# A minibinder against glycine cleavage system H protein

A glutamate on a strand, just ahead of a short loop, sat at the centre of the binding site on the target, the glycine cleavage system H protein from the NPAAA clade. All structures and binding changes described here were computed predictions, not laboratory measurements.

Target sequence: MDAQHDHSISVEREREREREREREMACRQLWASRAASYLRISVFHRGFSNVVKDLKYADSHEWVKVDENSATVGITDHAQDHLGDVVYVELPEVGAAVTQGGSFGAVESVKATSDINSPVSGKVVEVNEALNSSPALINSSPYKDGWIIKVEISDNGELNNLMDSDQYSKFCEEEDSKH

Starting minibinder, 73 residues: SHHLSESERIEKIIYFIKVLIVIKRLIRRLREAIHELKHGHHGHKEEIKKEIKRLIKRIIHLIYMAIKILKQL

Structure prediction before any mutation:
Amino acid sequence: MDAQHDHSISVEREREREREREREMACRQLWASRAASYLRISVFHRGFSNVVKDLKYADSHEWVKVDENSATVGITDHAQDHLGDVVYVELPEVGAAVTQGGSFGAVESVKATSDINSPVSGKVVEVNEALNSSPALINSSPYKDGWIIKVEISDNGELNNLMDSDQYSKFCEEEDSKH
Amino acid sequence: SHHLSESERIEKIIYFIKVLIVIKRLIRRLREAIHELKHGHHGHKEEIKKEIKRLIKRIIHLIYMAIKILKQL
Repeated sequence: MDAQHDHSISVEREREREREREREMACRQLWASRAASYLRISVFHRGFSNVVKDLKYADSHEWVKVDENSATVGITDHAQDHLGDVVYVELPEVGAAVTQGGSFGAVESVKATSDINSPVSGKVVEVNEALNSSPALINSSPYKDGWIIKVEISDNGELNNLMDSDQYSKFCEEEDSKH
Repeated sequence: SHHLSESERIEKIIYFIKVLIVIKRLIRRLREAIHELKHGHHGHKEEIKKEIKRLIKRIIHLIYMAIKILKQL
């Protein structure tokens, strides 16, 4: 068992292989960067999903809002819905370095543990301390009060690797239809 | 406090139980990580020790949360 980024050395059995997860993420990013489609039937069916238009999205279900060189990061409404009730959020230290696609924290829900991967590279300049006492903000307000970190971006070109709202909505539809 | 409504008390009890479920899962992971540290042959002992420290920190936090919720009932 080769466990390089192994939060799934973890007692979380459904997440057993970091190597496979990394390969899947890379494939999804390549697919998303090449696909553009206006057919959004599941987006219409998810009329209450807050896939916010001004955000960029990772295929591991993180969102980022960019304001000049500053980025705010959280997990999507789709992600929190699939996780269920969140009871703990592992936050990084302020000043920590993050890399695009690299794990900086984790969410513990009643169903599972999930890594939180950064959609951008940079330096953590703020963490949402309210999540220490109120982790359910992830569920109730994923795009507003449930933000997780703020990052000073080191590489703006990485934003071209992320999905816009239309691409992310189609990605979620395709992921959900495989069941 | 006697100022909680019945529905508020029930919600806190349910949330308390959810916290206990996660604590149990994390304790299982901790035992598995300790076993791997003692008996593993892959040579990643420092990574396993870091994971053990992370698990202990999470468990302690959740125990504190559970006690806090219990005091509110």

That glutamate, target E108, formed salt bridges with binder R25 and R29 on helix 1 and R58 on helix 2. Target D85 and E90 added negative charge, while V87, Y88 and V110 offered nonpolar surface. Each trial made replacements in the best design so far, called the reference, and was compared with it. Replaced residues always belonged to the binder.

## The arginines facing target E108 and E90

In trial 1, R25Q and R54K yielded a far looser predicted binder. R25 had paired with target E108, packed against A112 and hydrogen-bonded to the backbone of S109, V110 and A112. The shorter, neutral glutamine kept only the V110 bond. The pose shifted, and K54 paired with target D115 instead of E90. Losing the R25 network was the likelier cause, though neither replacement was tested alone.

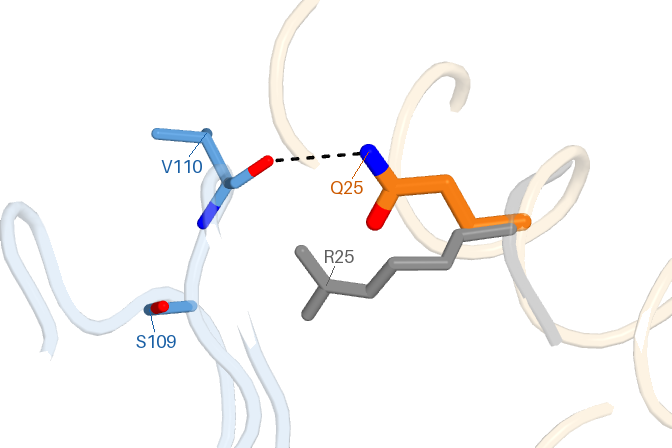
R25Q near target S109 and V110, with the old binder laid onto the new pose, the old side chain gray, the new orange and target residues blue. Each close-up shows one of several predicted models, with close polar atoms joined by dashes; only those that persist from model to model count as bonds in the text.

In trial 2, the computed outcome for R25L, R29T and R54M was a large loss against the reference. The variant could not be placed reliably on the target. Each replacement removed a positive charge that had faced target E108 or E90, probably spoiling the match to this acidic surface.

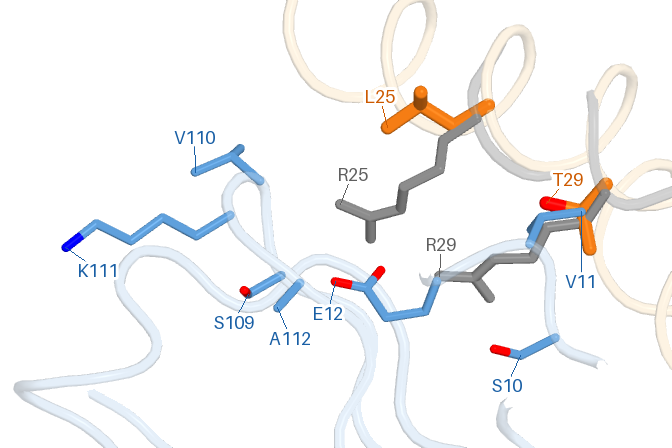
R25L and R29T, laid onto the earlier pose, near target S109 through A112.

Trial 3's variant, I21L, R25P and R28L, was expected to bind far more weakly than the reference. Its position was uncertain. I21 had only grazed target V110 and R28 had no lasting partner, so suspicion fell on proline, which removed the R25 network and tends to break helices.

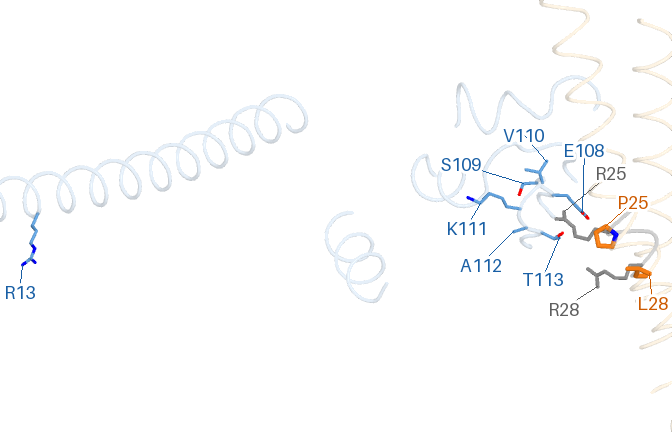
R25P and R28L near target R13 and E108 through T113.

By the model's reckoning, R29P with R58Q made a far weaker binder in trial 4. No dependable pose emerged. Both arginines had paired with target E108, and R58 also with E90, so lost charge may have compounded a distorted helix 1.

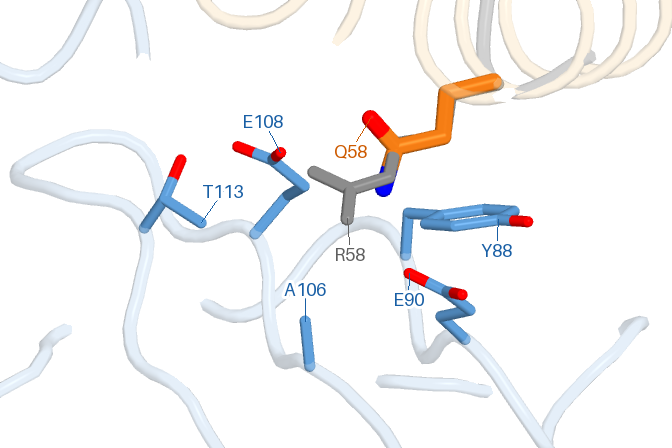
R58Q, laid onto the earlier pose, near target Y88, E90 and E108.

In trial 5, I21V, R25N and R28L yielded a much looser modelled binder. V21 and N25 merely brushed target V110, and L28 found no steady partner. As the pose moved, binder R54 gained packing against E90, but R29, R58 and L62 lost theirs against target T113, E108 and V87, respectively. Asparagine apparently lacked arginine's reach and charge. The starting design remained the reference.

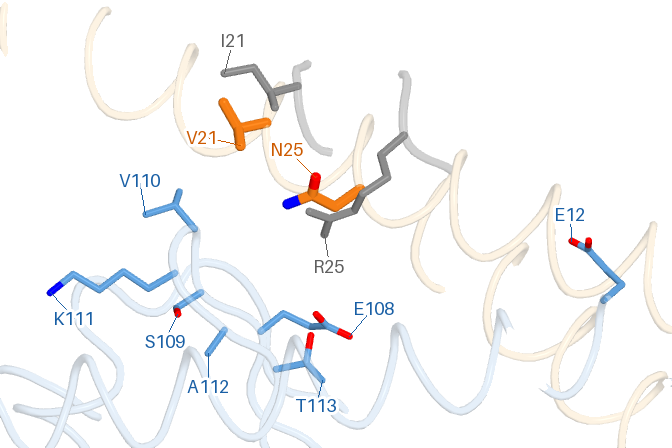
R25N and I21V near target E108 through T113.

## Around target Y88 and E108

In trial 6, the predicted outcome for Y15E, R58K and H61F was a gain. Lysine preserved the salt bridges to target E90 and E108, and packed against Y88 and E90 where arginine had lain against Y88 and E108. Phenylalanine stayed on Y88 but gave up histidine's hydrogen bond to the target's N132 backbone. The pose shifted, and binder positions 15 and 62 stopped packing against target V87.

A more hydrophobic ring may have suited Y88, but no single replacement could be credited. All three were carried into the new reference.

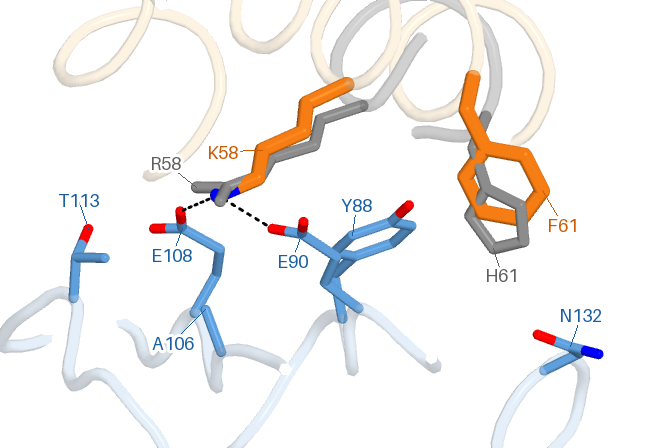
R58K and H61F near target Y88, E90, E108 and N132.

Trial 7's variant, R25K, R29Q and K58R, was expected to show much weaker binding than this reference. K25 still paired with target E108 and gained a hydrogen bond to T113, but lost the V110 backbone bond and A112 packing. Q29 lost the E108 salt bridge and scarcely reached T113, while R58 resumed its original contacts. Positive charge alone therefore did not reproduce the contacts of R25, whose branched tip donates hydrogen bonds across a wider span.

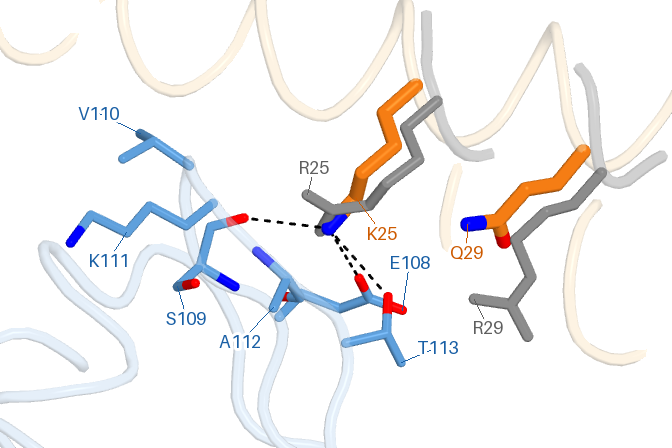
R25K and R29Q near target E108 through T113.

The model judged L26M with L62N a far weaker binder in trial 8. It settled on no reliable arrangement. L26 had only skimmed target E108, whereas L62 had rested against Y88, where a polar amide was plausibly a poor substitute.

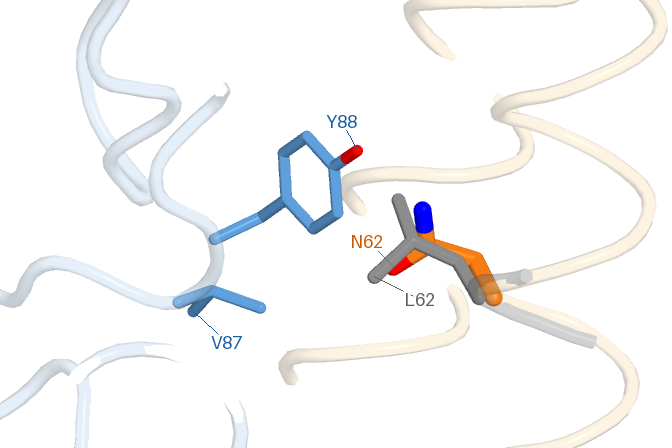
L62N, laid onto the earlier pose, beside target V87 and Y88.

## Target D85 and V110, and the strand nearby

In trial 9, K18R, F61R and L62E yielded a far looser predicted binder. Its contacts could not be assigned with confidence. K18R preserved the charge that had faced target D85, so the more likely harm lay in exchanging the hydrophobic partners of target Y88 for charged ones.

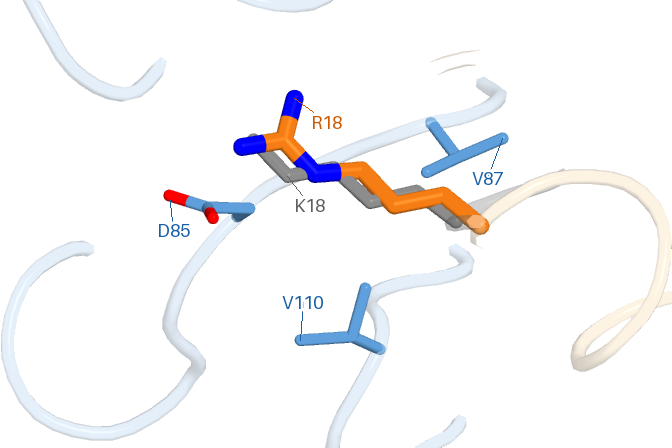
K18R, laid onto the earlier pose, near target D85, V87 and V110.

In trial 10, the computed outcome for K18Y, L26N and R54K was a loss, though milder than the earlier ones. Tyrosine kept the packing against target D85 and V110 but not the D85 salt bridge. N26 hydrogen-bonded to target E108, and K54 still paired with E90. Binder R25 lost its hold on A112 and K58 its packing against E90. New packing by R25 on target E108 and F61 on N132 evidently did not compensate.

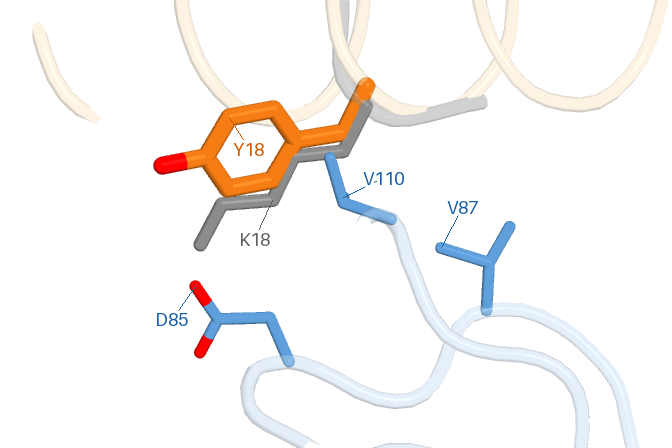
K18Y near target D85, V87 and V110, with the old binder laid onto the new pose.

Trial 11's variant, I21L, K58R and L62I, was expected to bind much more weakly. R58 kept the salt bridges and I62 stayed against target Y88. Position 21 lost its faint contact with V110, binder K18 stopped packing against D85, and L26 began packing against E108. These modest changes did not explain so large a drop.

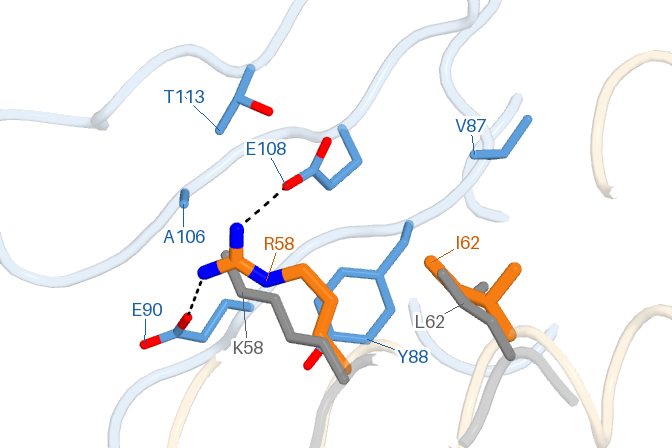
K58R and L62I near target V87, Y88, E90 and E108.

By the model's reckoning, K18G, I21S and F61N made a far weaker binder in trial 12. Glycine lost target D85 and hardly reached V110, and S21 had no steady partner. N61 still lay against target Y88 and added a hydrogen bond to it. The missing lysine and glycine's poor helix propensity may both have contributed.

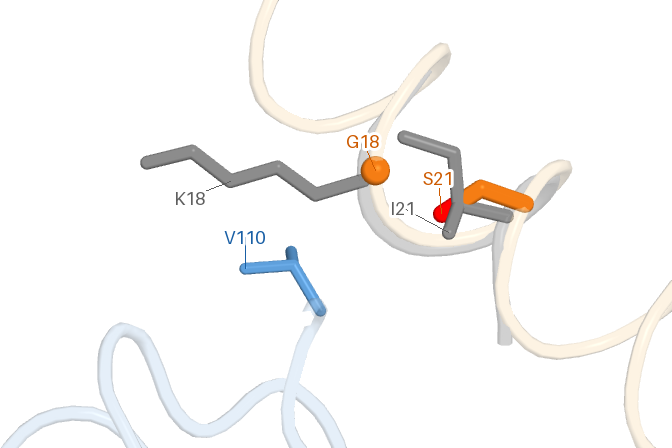
K18G and I21S near target V110, with the old binder laid onto the new pose.

## Between target V87 and E108

In trial 13, V22L, R29Q and F61L yielded a much looser modelled binder. It had no trustworthy pose. V22 had nestled against target V87 and E108, where leucine may have been too long, but the charge of R29 and the ring of F61 were removed too.

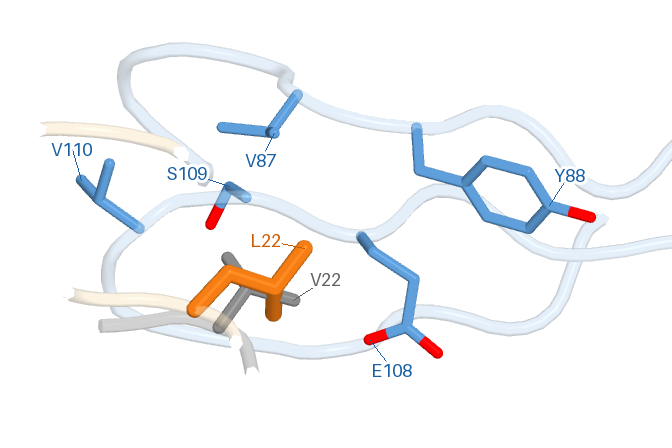
V22L near target V87, Y88 and E108.

In trial 14, the predicted outcome for V22E and F61M was a large loss. Placement was again uncertain. In the reference pose, glutamate would have put negative charge beside target E108 and nonpolar V87, probably a harsher change than methionine against Y88.

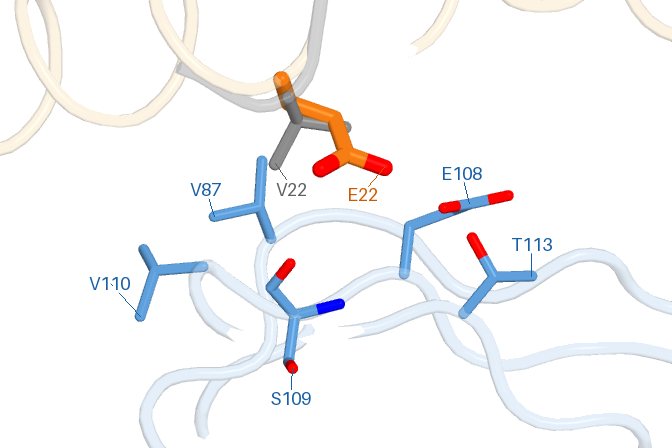
V22E, laid onto the earlier pose, near target V87 and E108.

Trial 15's variant, V22I, R29H and K58I, was expected to show far weaker binding. With no clear pose, the reason had to be inferred. V22I added just one carbon, whereas the other replacements removed positive partners of target E108 and E90.

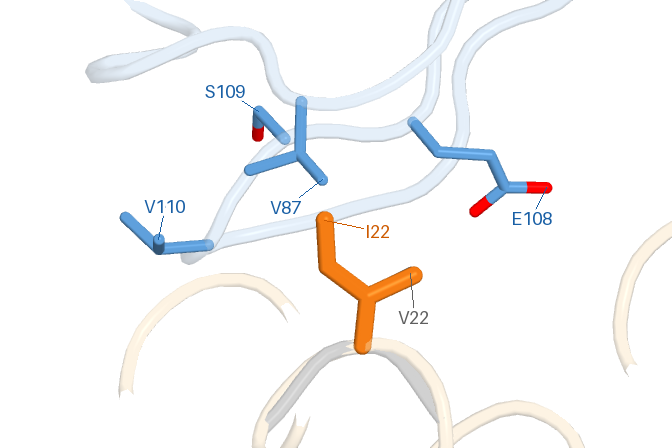
V22I, laid onto the earlier pose, near target V87, E108 and V110.

The model rated V22F with K58Y a far weaker binder in trial 16. The arrangement of the complex was unresolved. The bulky rings may have crowded the interface, and tyrosine could not supply lysine's salt bridges to target E90 and E108.

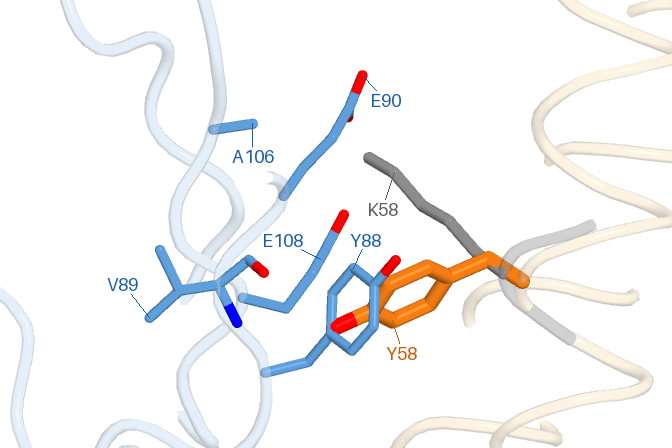
K58Y, laid onto the earlier pose, near target Y88, E90 and E108.

In trial 17, V22S and L26M yielded a far looser predicted binder. It too lacked a reliable placement. Serine offered target V87 less nonpolar surface than valine, although L26M, shared with trial 8, could also have been responsible. The trial 6 design remained the reference.

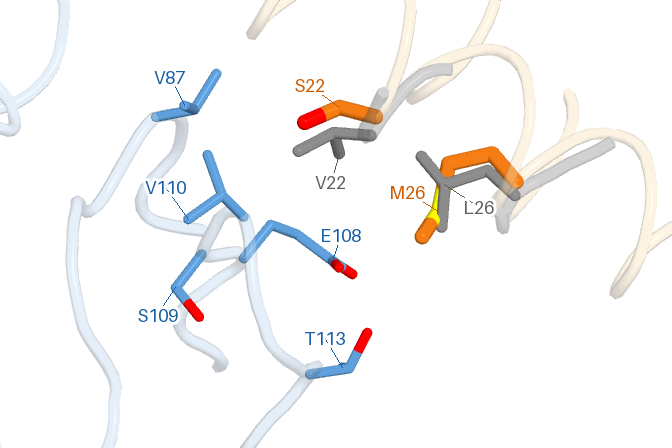
V22S and L26M, laid onto the earlier pose, near target V87 and E108.

## The edge near target V87 and P135

In trial 18, the computed outcome for F16Y and M65K was a gain over the reference. M65, on helix 2, had touched target P135 in the starting design but had no steady contact in the reference. Lysine hydrogen-bonded to the backbone of target V87, which methionine's side chain could not do as a donor. Neither residue at position 16 engaged the target steadily, so the new bond was a plausible explanation, though it was not isolated. Both replacements were kept.

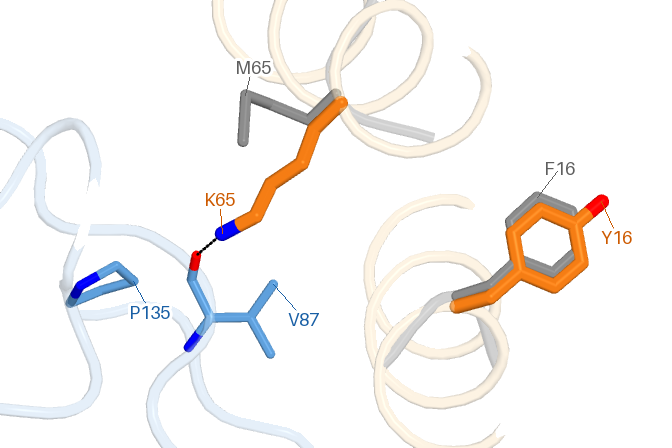
M65K and F16Y with target V87 and P135.

## The whole interface

The best design carried Y15E, F16Y, R58K, H61F and M65K. It was predicted to bind far better than the start, with a confidently modelled interface.

Final sequence: SHHLSESERIEKIIEYIKVLIVIKRLIRRLREAIHELKHGHHGHKEEIKKEIKRLIKKIIFLIYKAIKILKQL

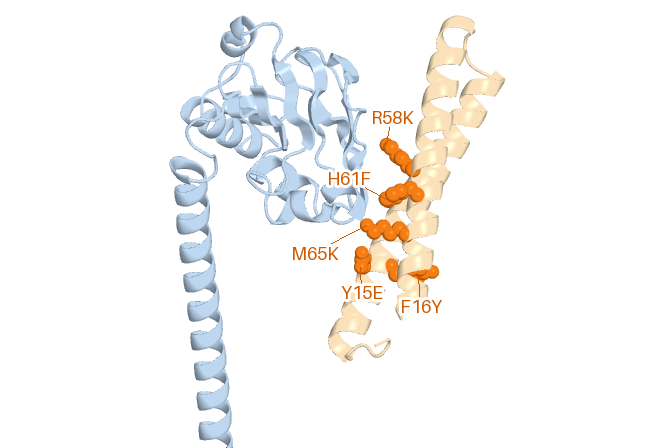
The final complex, with the target pale blue, the binder pale orange and side chains that differ from the start as orange spheres.

The predictions favored positive side chains around a compact hydrophobic centre, although replacements always came in groups and each position's preference was an inference. On helix 1, they favored arginine at 25 for target E108 and the adjoining loop backbone, arginine at 29 for T113, and lysine at 18 for D85 and V110. Small, nonpolar valines at 19 and 22 covered target V87.

On helix 2, they favored arginine at 54 for target E90, lysine at 58 spanning E90 and E108, phenylalanine at 61 and leucine at 62 against Y88, and a long hydrogen-bond donor such as lysine at 65 for the V87 backbone.

They disfavored designs that replaced R25, even with lysine, stripped positive charge from 18, 29 or 58, put proline or glycine into helix 1, made 62 polar, or gave 22 a larger, polar or acidic side chain.